Redesigning a minibinder against an archease domain-containing protein

The target is an archease domain-containing protein from Candidatus Wolfebacteria, and the binder is a 67-residue minibinder. The site poses a mixed chemical problem. An exposed target strand offers backbone groups that want hydrogen-bonding partners. Beside it lies a greasy surface made by strand, helix and chain-end residues, and around that sit several acidic side chains with a few basic ones among them. A binder has to satisfy the strand, cover the greasy surface and answer the charges at once. Both the structures and the verdicts on binding here come from computation, not from experiment.

Target sequence: MKTHRELDHPAELRIQVSGDTVEHLFVNAAEALADILSPNRYANIASTEHIRVESVDRDAALVDLLNELLTRSHTERSVFIPGTVTLSSAQDKMMVEAVMRRYIVPAFEEDIKAVTSRDVNIARKDGVYQTSIKFDL

Starting binder sequence: MQFDFHHKSGAYIEIIIDEDAGTLEITTPNITYYFRIRADGTEEERERLFRVFYRIFRRLFRALASR

Here is the predicted structure of the unmutated complex.
């Protein structure tokens, strides 16, 4: 059970993200994270990277990918812009491979602490995949 | 209060502010951002939230204006 103090800090950033495929939803979510962390994508290009996560299902995979991107962004003072995202299944696990372009952000502000899993539930509605994602500030 | 910015290409930004609920919402075709501020939150939390809001709004508005 979380403490009473956590309940008293209700400043929230939440997004509703959608895509016509689950892979496109992942791309759009990573794009949204990049915009949240740094809107200026004209900084120095550093590299193209492959980021891989392995999770129990696609909901966990989305959270794990976003938290990996967040951690790397903080460590490397960078923002990661998604290219392609590929999902595959093996041995009861969900595998994600994301091709990312890394851009250095000289004046990086660590405004986001974590991506939480509580509200992530990828569902198809009216031909479109969608989910909510909550960010801890 | 509501702002709507639409481009003939299909790009758009919709902003909804609800002062009574303390909420602010930016909607684009694939992503809706929801910001919630309560009066009893810390000033630091509010500053971070507004900083994020401003970064997102500037990027989206510049993209729309450059079309």
């Amino acid at each position: 059970m979380k403490t009473h103090r956590e309940l008293d800090h209700p400043a929230e950033l939440r997004i509703q993200v959608s895509g016509d495929t689950v892979e496109h939803l992942f791309v759009n979510a990573a794009e949204a994270l990049a915009d949240i962390l740094s809107p200026n994508r004209y900084a120095n290009i550093a590299s193209t990277e492959h980021i891989r996560v392995e999770s129990v299902d696609r909901d966990a995979a989305l959270v794990d990918l976003l938290n990996e991107l967040l951690t790397r962004s903080h460590t490397e003072r960078s923002v990661f812009i998604p290219g392609t995202v590929t999902l595959s299944s093996a041995q009861d696990k969900m595998m994600v491979e994301a091709v990312m372009r890394r851009y250095i952000v000289p004046a990086f502000e660590e405004d986001i602490k974590a991506v939480t899993s509580r509200d992530v539930n990828i569902a198809r509605k009216d031909g479109v995949y969608q989910t909510s994602i909550k960010f801890d500030l | 209060m509501q702002f709507d910015f639409h481009h003939k290409s299909g790009a758009y930004i919709e902003i909804i502010i609800d002062e009574d609920a303390g909420t602010l919402e930016i909607t684009t075709p694939n992503i809706t951002y929801y910001f919630r501020i309560r009066a009893d939150g810390t000033e630091e939390e509010r500053e971070r939230l507004f900083r994020v809001f401003y970064r997102i709004f500037r990027r989206l508005f510049r993209a729309l204006a450059s079309r």

In the starting model, the binder's fourth strand, residues 31 to 37, runs along the target strand from Glu12 to Ser18, with backbone hydrogen bonds from binder residues 30, 32, 34 and 36. Binder Tyr33 reaches target Ile15, Ala32 and Ile36. The binder's first helix lies across the other side of the site, where Arg51 and Arg55 form salt bridges with target Asp111 and Arg59 forms one with target Asp35. Each mutant below is compared with the reference, meaning the best design so far.

The first mutant, T32I + Y34F + L49I, is predicted to stabilize the complex, and all three changes are carried forward. On the binder strand, Thr32 offers only its backbone hydrogen bond to target Gln16; Ile32 keeps that bond and also lies against the Gln16 side chain. Phe34 keeps both the backbone bond and the side-chain contact that Tyr34 makes with target Arg14. On the helix, residue 49 touches target Leu137 before and after. A plausible reason for the gain is the added nonpolar surface, though the three changes are not separated.

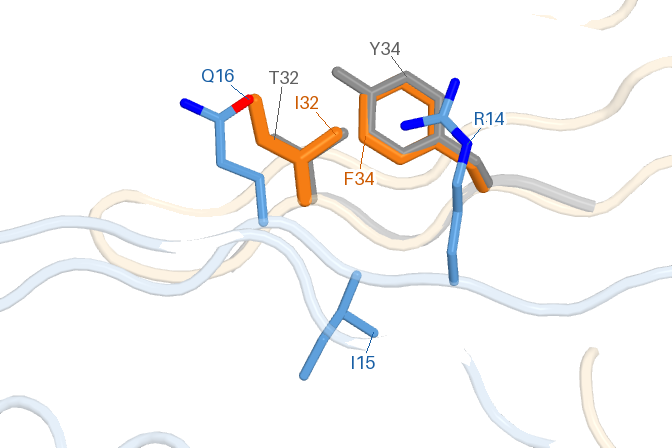
T32I and Y34F beside target Arg14, Ile15 and Gln16, with the old side chains gray, the new ones orange and the target blue. Here and below, any dashes link polar atoms that lie close in one sampled model; the discussion ignores those that don't recur across predictions.

The next mutant, R38A, is computed to be favorable, and Ala38 joins the reference. Residue 38 sits in the loop that follows the binder strand. Arg38 lies along target Asp8, His9 and Pro10, yet no salt bridge with Asp8 is seen. Ala38 makes a smaller contact, with target Pro10 and Ala11. Since this is a single change, the gain belongs to it; perhaps a small nonpolar side chain simply suits this nonpolar pair better than a long charged one.

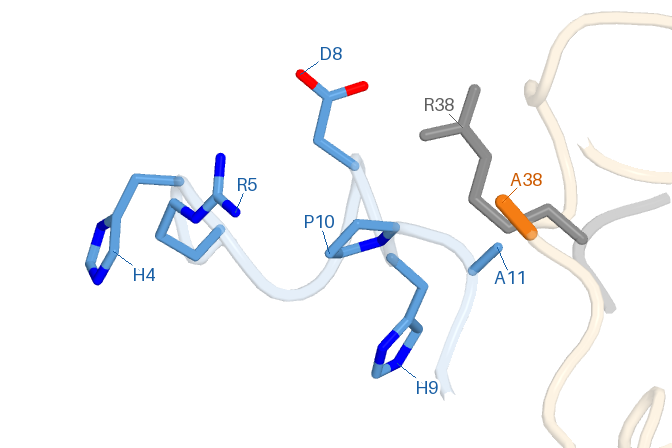
R38A in the binder loop, near target His4, Arg5, Asp8, His9, Pro10 and Ala11.

I31V + I49M + R59K is predicted to destabilize the complex, so the reference stands. Val31, on the strand, still touches target Ile15 and Ala32. Met49, on the helix, keeps target Leu137 and adds Ala11 and Glu12. Lys59 keeps the salt bridge with target Asp35. Elsewhere, binder Tyr33 loses a hydrogen bond to Asp35, and binder Arg48 comes close to target Lys113, which carries the same charge. The contacts do not show which change is responsible.

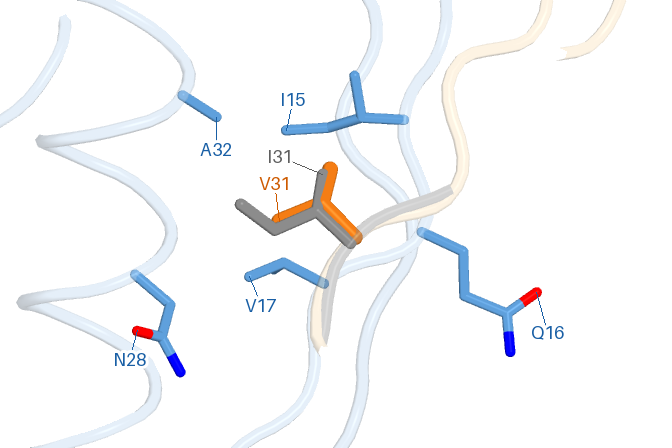
I31V on the binder strand, near target Ile15, Gln16, Val17, Asn28 and Ala32.

G41A is computed to be neutral, and the reference keeps Gly41. This loop residue has no lasting contact with the target, and Ala41 only grazes target Arg5 and Pro10. Around it, binder Ala38 gains a backbone hydrogen bond with Pro10 and binder Glu45 comes to rest on the same proline. Against that, binder Ile31 loses target Ile15, Tyr33 loses its bond to Asp35 and Val52 loses Ile36. Gains and losses on both sides are consistent with a flat result.

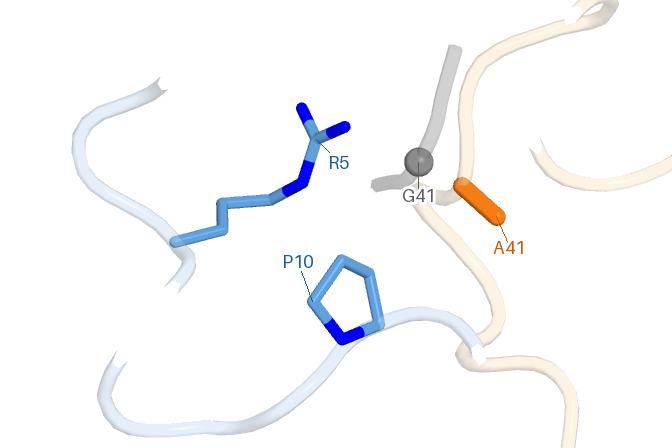
G41A in the binder loop, near target Arg5 and Pro10.

I31E + R55A + I56W + R59K is predicted to destabilize the complex strongly, and none of it is kept. The model no longer settles on a dependable arrangement, so new contacts cannot be read. In the reference, Ile31 covers target Ile15 and Ala32, Arg55 bridges to Asp111 and hydrogen-bonds to the backbone of Ile36 and Ser38, Ile56 touches Asp35 and Ile36, and Arg59 bridges to Asp35. A negative charge at 31, facing nonpolar residues, is one likely problem, but the four changes cannot be told apart.

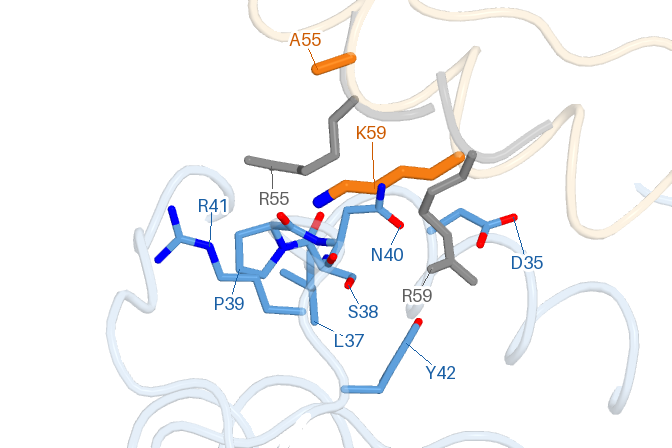
R55A and R59K, laid onto the earlier design's pose, near target Asp35, Leu37, Ser38, Pro39, Asn40, Arg41 and Tyr42.

N30T + D40N + G41A + I56V is computed to be favorable, and all four changes enter the reference. Thr30, just before the strand, keeps every contact of Asn30: two backbone hydrogen bonds with target Ser18 and a side chain resting on Asn28. In the loop, Asp40 sits near target Asp8, while Asn40 has no charge and just brushes Pro10. Ala41 now rests on Pro10, and Ala38 gains its backbone bond there. Val56, on the helix, keeps target Ile36 but gives up Asp35. Relief of the repulsion between the two aspartates may contribute, although the group is never split.

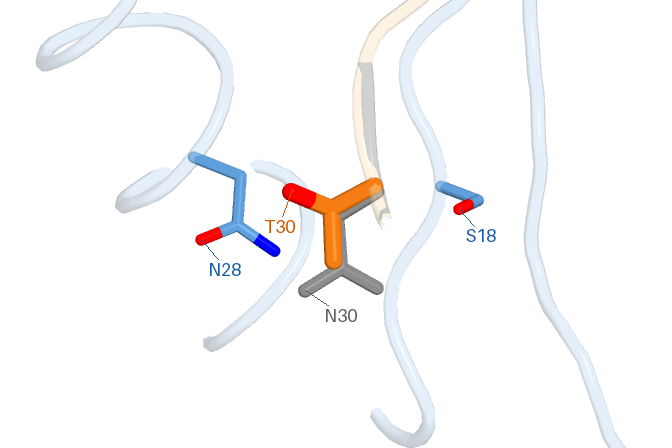
N30T just before the binder strand, near target Ser18 and Asn28.

I31V + V52F + A65L leaves the predicted binding about level, and the reference is unchanged. Val31 keeps target Ile15 and Ala32 but loses Val17 and Asn28, which Ile31 now reaches. Phe52, on the helix, keeps Ile36 and Asp111 and spreads onto target Leu13, Ile112 and Leu137, while neighboring Ile49 loses Leu137. Residue 65 has no lasting target contact in either form. The larger ring at 52 may be offsetting what is lost at 31 and 49.

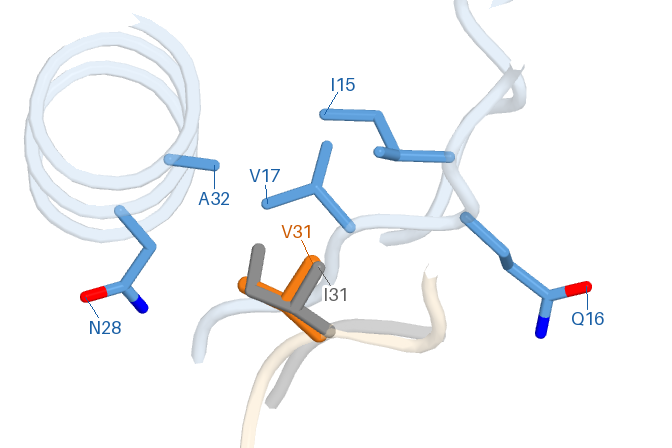
I31V on the binder strand, near target Ile15, Gln16, Val17, Asn28 and Ala32.

F34E is predicted to destabilize the complex and is dropped. Glu34 keeps the backbone hydrogen bond with target Arg14, so the strand pairing survives at this point, but the side chain no longer rests on Arg14. Binder Ile31 also loses target Ile15. Glutamate has the charge opposite to arginine's, yet no salt bridge appears in the model. The likely cost is the lost contact between the phenyl ring and the arginine side chain.

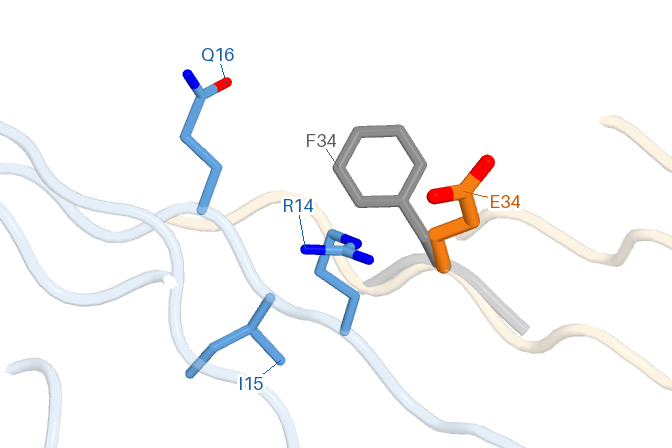
F34E on the binder strand, near target Arg14, Ile15 and Gln16.

I31Y + T42I + R51K + R62L is computed to be strongly unfavorable, and the reference stands. Tyr31 keeps target Val17, Asn28 and Ala32 and hydrogen-bonds to the backbone of Asn28, but it loses Ile15. Lys51 keeps the salt bridge with Asp111 and adds one with Glu109. Residue 42 makes no lasting contact before or after, and Leu62 gives up only a glancing touch on Pro39 and Asn40. Binder Val52 also loses Ile36. These modest losses do not account for so large a drop.

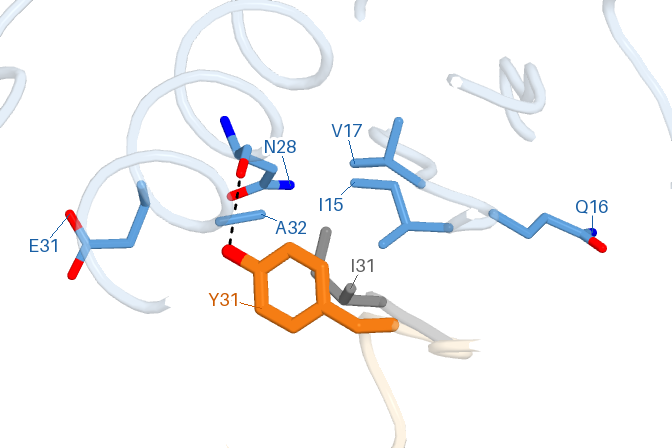
I31Y on the binder strand, near target Ile15, Gln16, Val17, Asn28, Glu31 and Ala32.

F3I makes no real difference to the predicted binding, and Phe3 stays. The residue lies on the binder's first strand and has no lasting contact with the target as either phenylalanine or isoleucine. A flat result fits a position away from the interface.

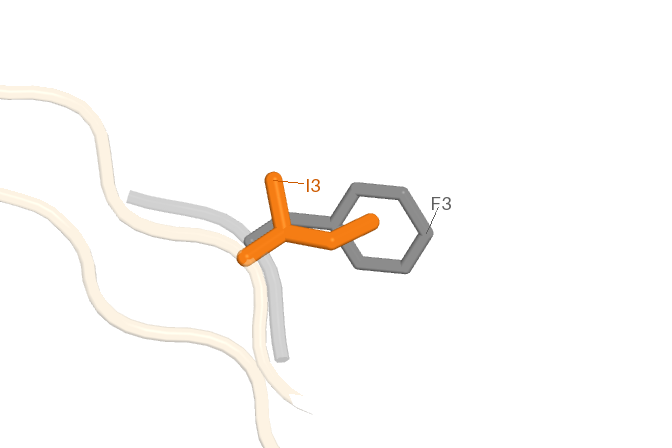
F3I on the binder's first strand, with no target residue close enough to be drawn.

F35L + I37Y + V56T is predicted to destabilize the complex strongly, and nothing is carried forward. Leu35 still covers target Leu13, and Tyr37 makes only light contact with Pro10 and Ala11. Thr56 trades target Ile36 for Asp35. The whole binder also shifts: Tyr33 loses Ile36, Arg48 loses Asp111 and Leu137, and Arg55 gains a salt bridge with Glu109. Polar threonine in place of valine may weaken the nonpolar contact near Ile36, but the group leaves the cause open.

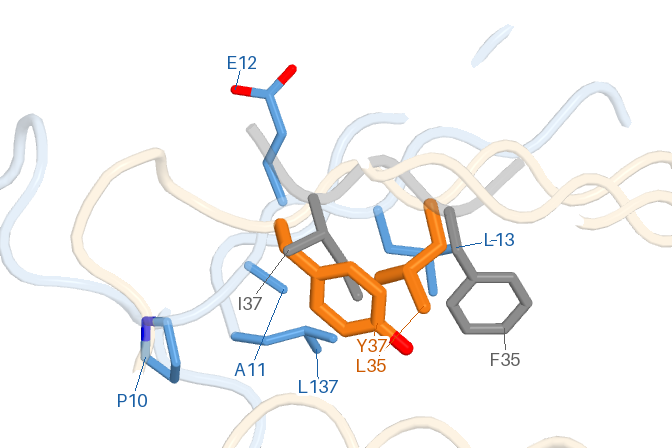
F35L and I37Y on the binder strand, near target Pro10, Ala11, Glu12, Leu13 and Leu137.

Y33R + A38S + E45A + R51K is computed to be strongly unfavorable, and the reference is kept. Again the model finds no arrangement it can trust. In the reference, Tyr33 lies among target Ile15, Ala32 and Ile36, Ala38 sits on Pro10, Glu45 rests on Pro10 and Ala11, and Arg51 bridges to Asp111. Putting a charged arginine among the nonpolar neighbors of Tyr33 is a probable source of trouble, though the other three changes may share in it.

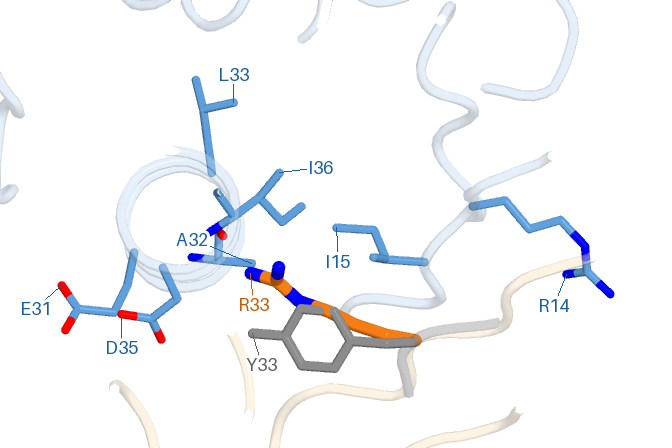
Y33R, laid onto the earlier design's pose, near target Arg14, Ile15, Glu31, Ala32, Leu33, Asp35 and Ile36.

F34A + R36Y + R55V is predicted to destabilize the complex by a wide margin, and all three changes are discarded. Ala34 keeps the backbone bond with target Arg14 but not the side-chain contact. Tyr36 keeps its backbone bond with Glu12 and reaches Leu7 and Arg14, at the price of Arg36's salt bridge with Glu12 and its hydrogen bond to the backbone of His9. Val55 retains only Pro39, losing the bridge to Asp111 and the bond to the backbone of Ile36. Binder Arg51 turns from Asp111 to Glu110. Removing two positive charges that face acidic residues probably hurts, but no single change can be blamed.

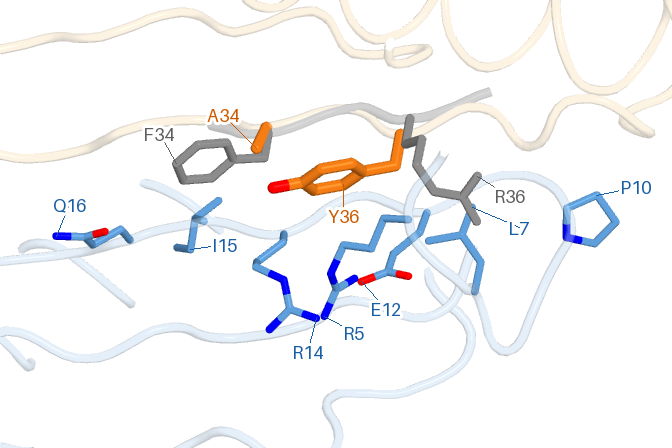
F34A and R36Y on the binder strand, near target Arg5, Leu7, Pro10, Glu12, Arg14, Ile15 and Gln16.

T30I + A38V + R51N is computed to be strongly unfavorable, and the reference remains. Ile30 and Val38 keep all the contacts of the residues they replace, with Ser18 and Asn28 for the first and Pro10 for the second. Asn51, however, has no lasting contact where Arg51 bridges to target Asp111. Binder Arg36 also loses its bridge to Glu12, and Val52 loses Ile36. The missing charge at 51 is the clearest local loss, but the changes are not isolated.

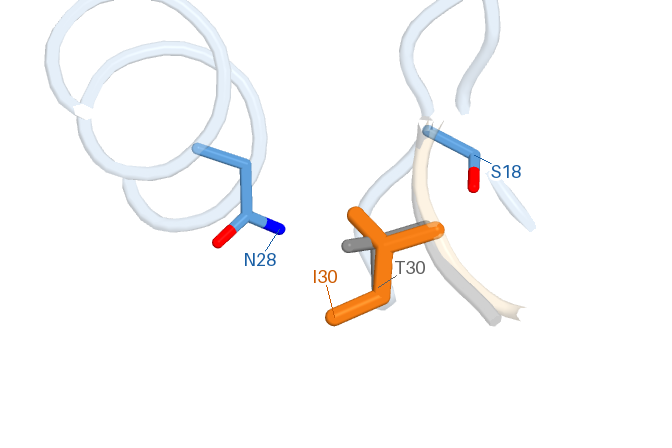
T30I just before the binder strand, near target Ser18 and Asn28.

A65L is computed to be neutral, and Ala65 stays. The position, near the end of the helix, touches nothing on the target in either form. Binder Arg48 loses its contact with target Leu137, but this has no visible effect on the predicted binding.

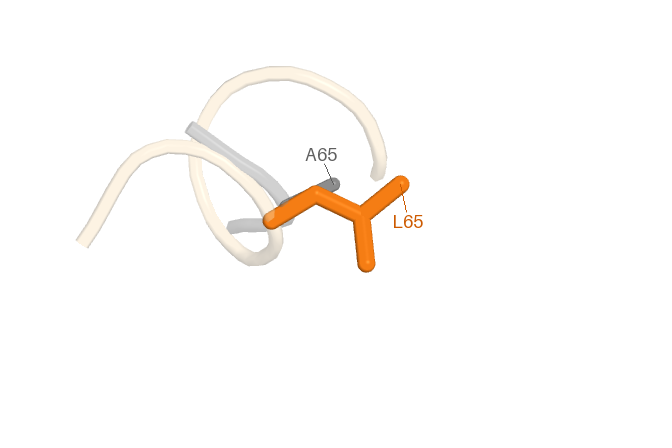
A65L near the end of the binder helix, with no target residue close enough to be drawn.

R51L is predicted to destabilize the complex, so Arg51 is retained. Leu51 makes no lasting contact with the target, and the salt bridge with Asp111 is gone. Nearby, binder Arg48 loses Asp111 and Leu137, and Val52 loses Ile36. This mutant isolates the position: an uncharged leucine cannot pair with the aspartate, which likely explains the loss.

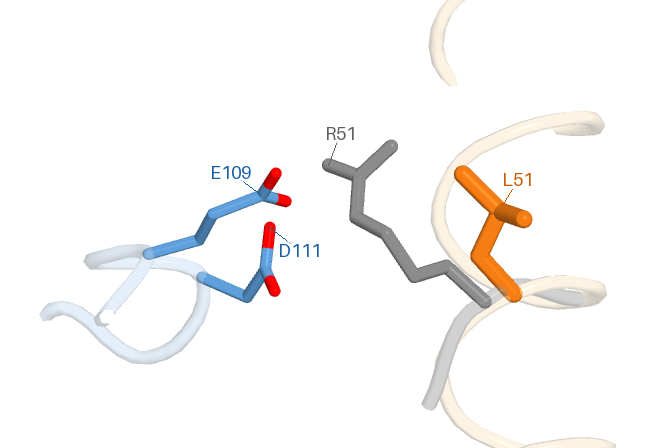
R51L on the binder helix, near target Glu109 and Asp111.

I32V barely alters the predicted binding, and Ile32 stays in the reference. Val32 keeps the backbone hydrogen bond with target Gln16 but no longer rests on its side chain. That side-chain contact therefore seems to matter little by itself, perhaps because valine is still nonpolar and only slightly smaller.

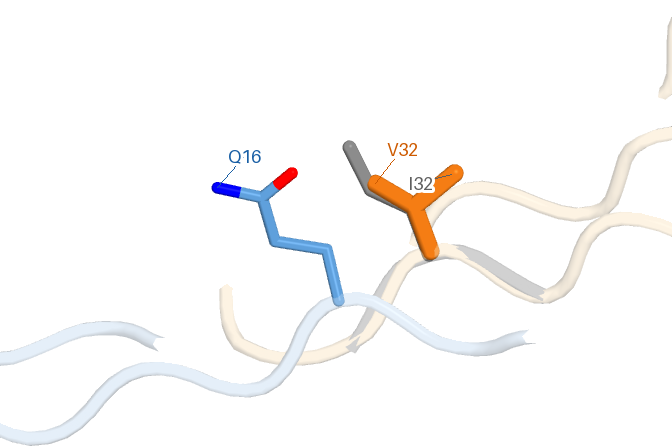
I32V on the binder strand, near target Gln16.

A38I + E45P + R59K + L60Q is computed to be strongly unfavorable, and none of it is kept. Ile38 holds the same contacts with target Pro10 as Ala38, while Pro45 keeps Pro10 but loses Ala11. Lys59 still touches Asp35 but swaps the salt bridge for a hydrogen bond to target Tyr42. Gln60 gains a hydrogen bond to Asp35. The lost charge pairing at 59 may contribute, but the contacts do not explain the size of the drop.

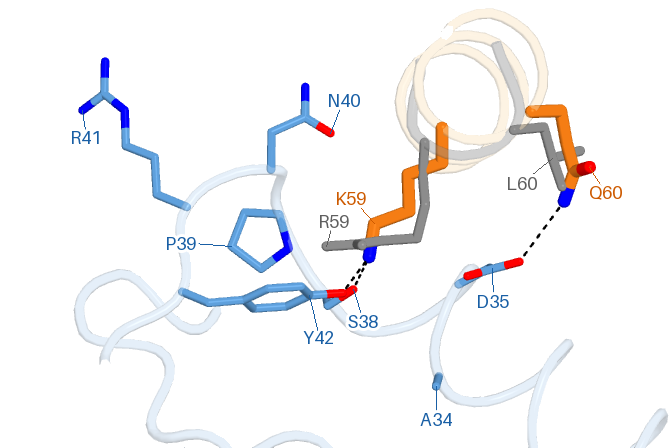
R59K and L60Q on the binder helix, near target Ala34, Asp35, Ser38, Pro39, Asn40, Arg41 and Tyr42.

The best design is therefore the reference set by N30T + D40N + G41A + I56V, which also carries T32I, Y34F, L49I and R38A. It is predicted to bind far better than the starting design.

Final binder sequence: MQFDFHHKSGAYIEIIIDEDAGTLEITTPTIIYFFRIAANATEEERERIFRVFYRVFRRLFRALASR

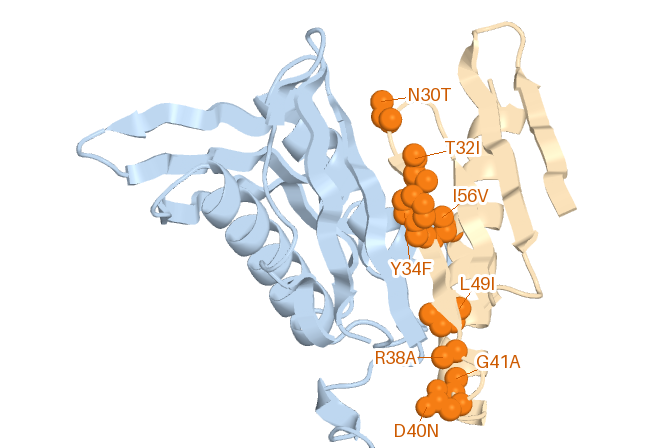
The whole final complex, with the target pale blue, the binder pale orange and the side chains that differ from the start shown as orange spheres.

The predictions favor a binder that pairs its strand with target residues Glu12 to Ser18 and fills in around that pairing with nonpolar and aromatic side chains. At 31, isoleucine is the safe choice; valine appears in one level mutant and one unfavorable one, while glutamate and tyrosine appear only in strongly unfavorable groups. At 32, isoleucine and valine are about equal. Tyrosine at 33 suits the nonpolar surface around target Ile15, Ala32 and Ile36, and phenylalanine at 34 is clearly preferred to glutamate beside Arg14. In the loop, alanine at 38 is preferred to arginine. Serine, valine and isoleucine there appear only in failing groups, so their own effects are unknown.

On the helix, the acidic residues call for arginine. Arg51 is the best supported, since leucine alone is unfavorable there. Lysine at 51 can keep the bridge to Asp111, but both groups containing it do badly. Arg55 and Arg59 also look worth keeping, for Asp111 and Asp35, although their replacements were never tested alone. Small nonpolar side chains at 49, 52 and 56 fit near Leu137 and Ile36, and phenylalanine at 52 remains open. The things to avoid are a charge set against the nonpolar surface, the loss of positive charge facing Asp111, and probably an acidic residue near Asp8. Changes at 3 and 65, which do not touch the target, are expected to do little for binding.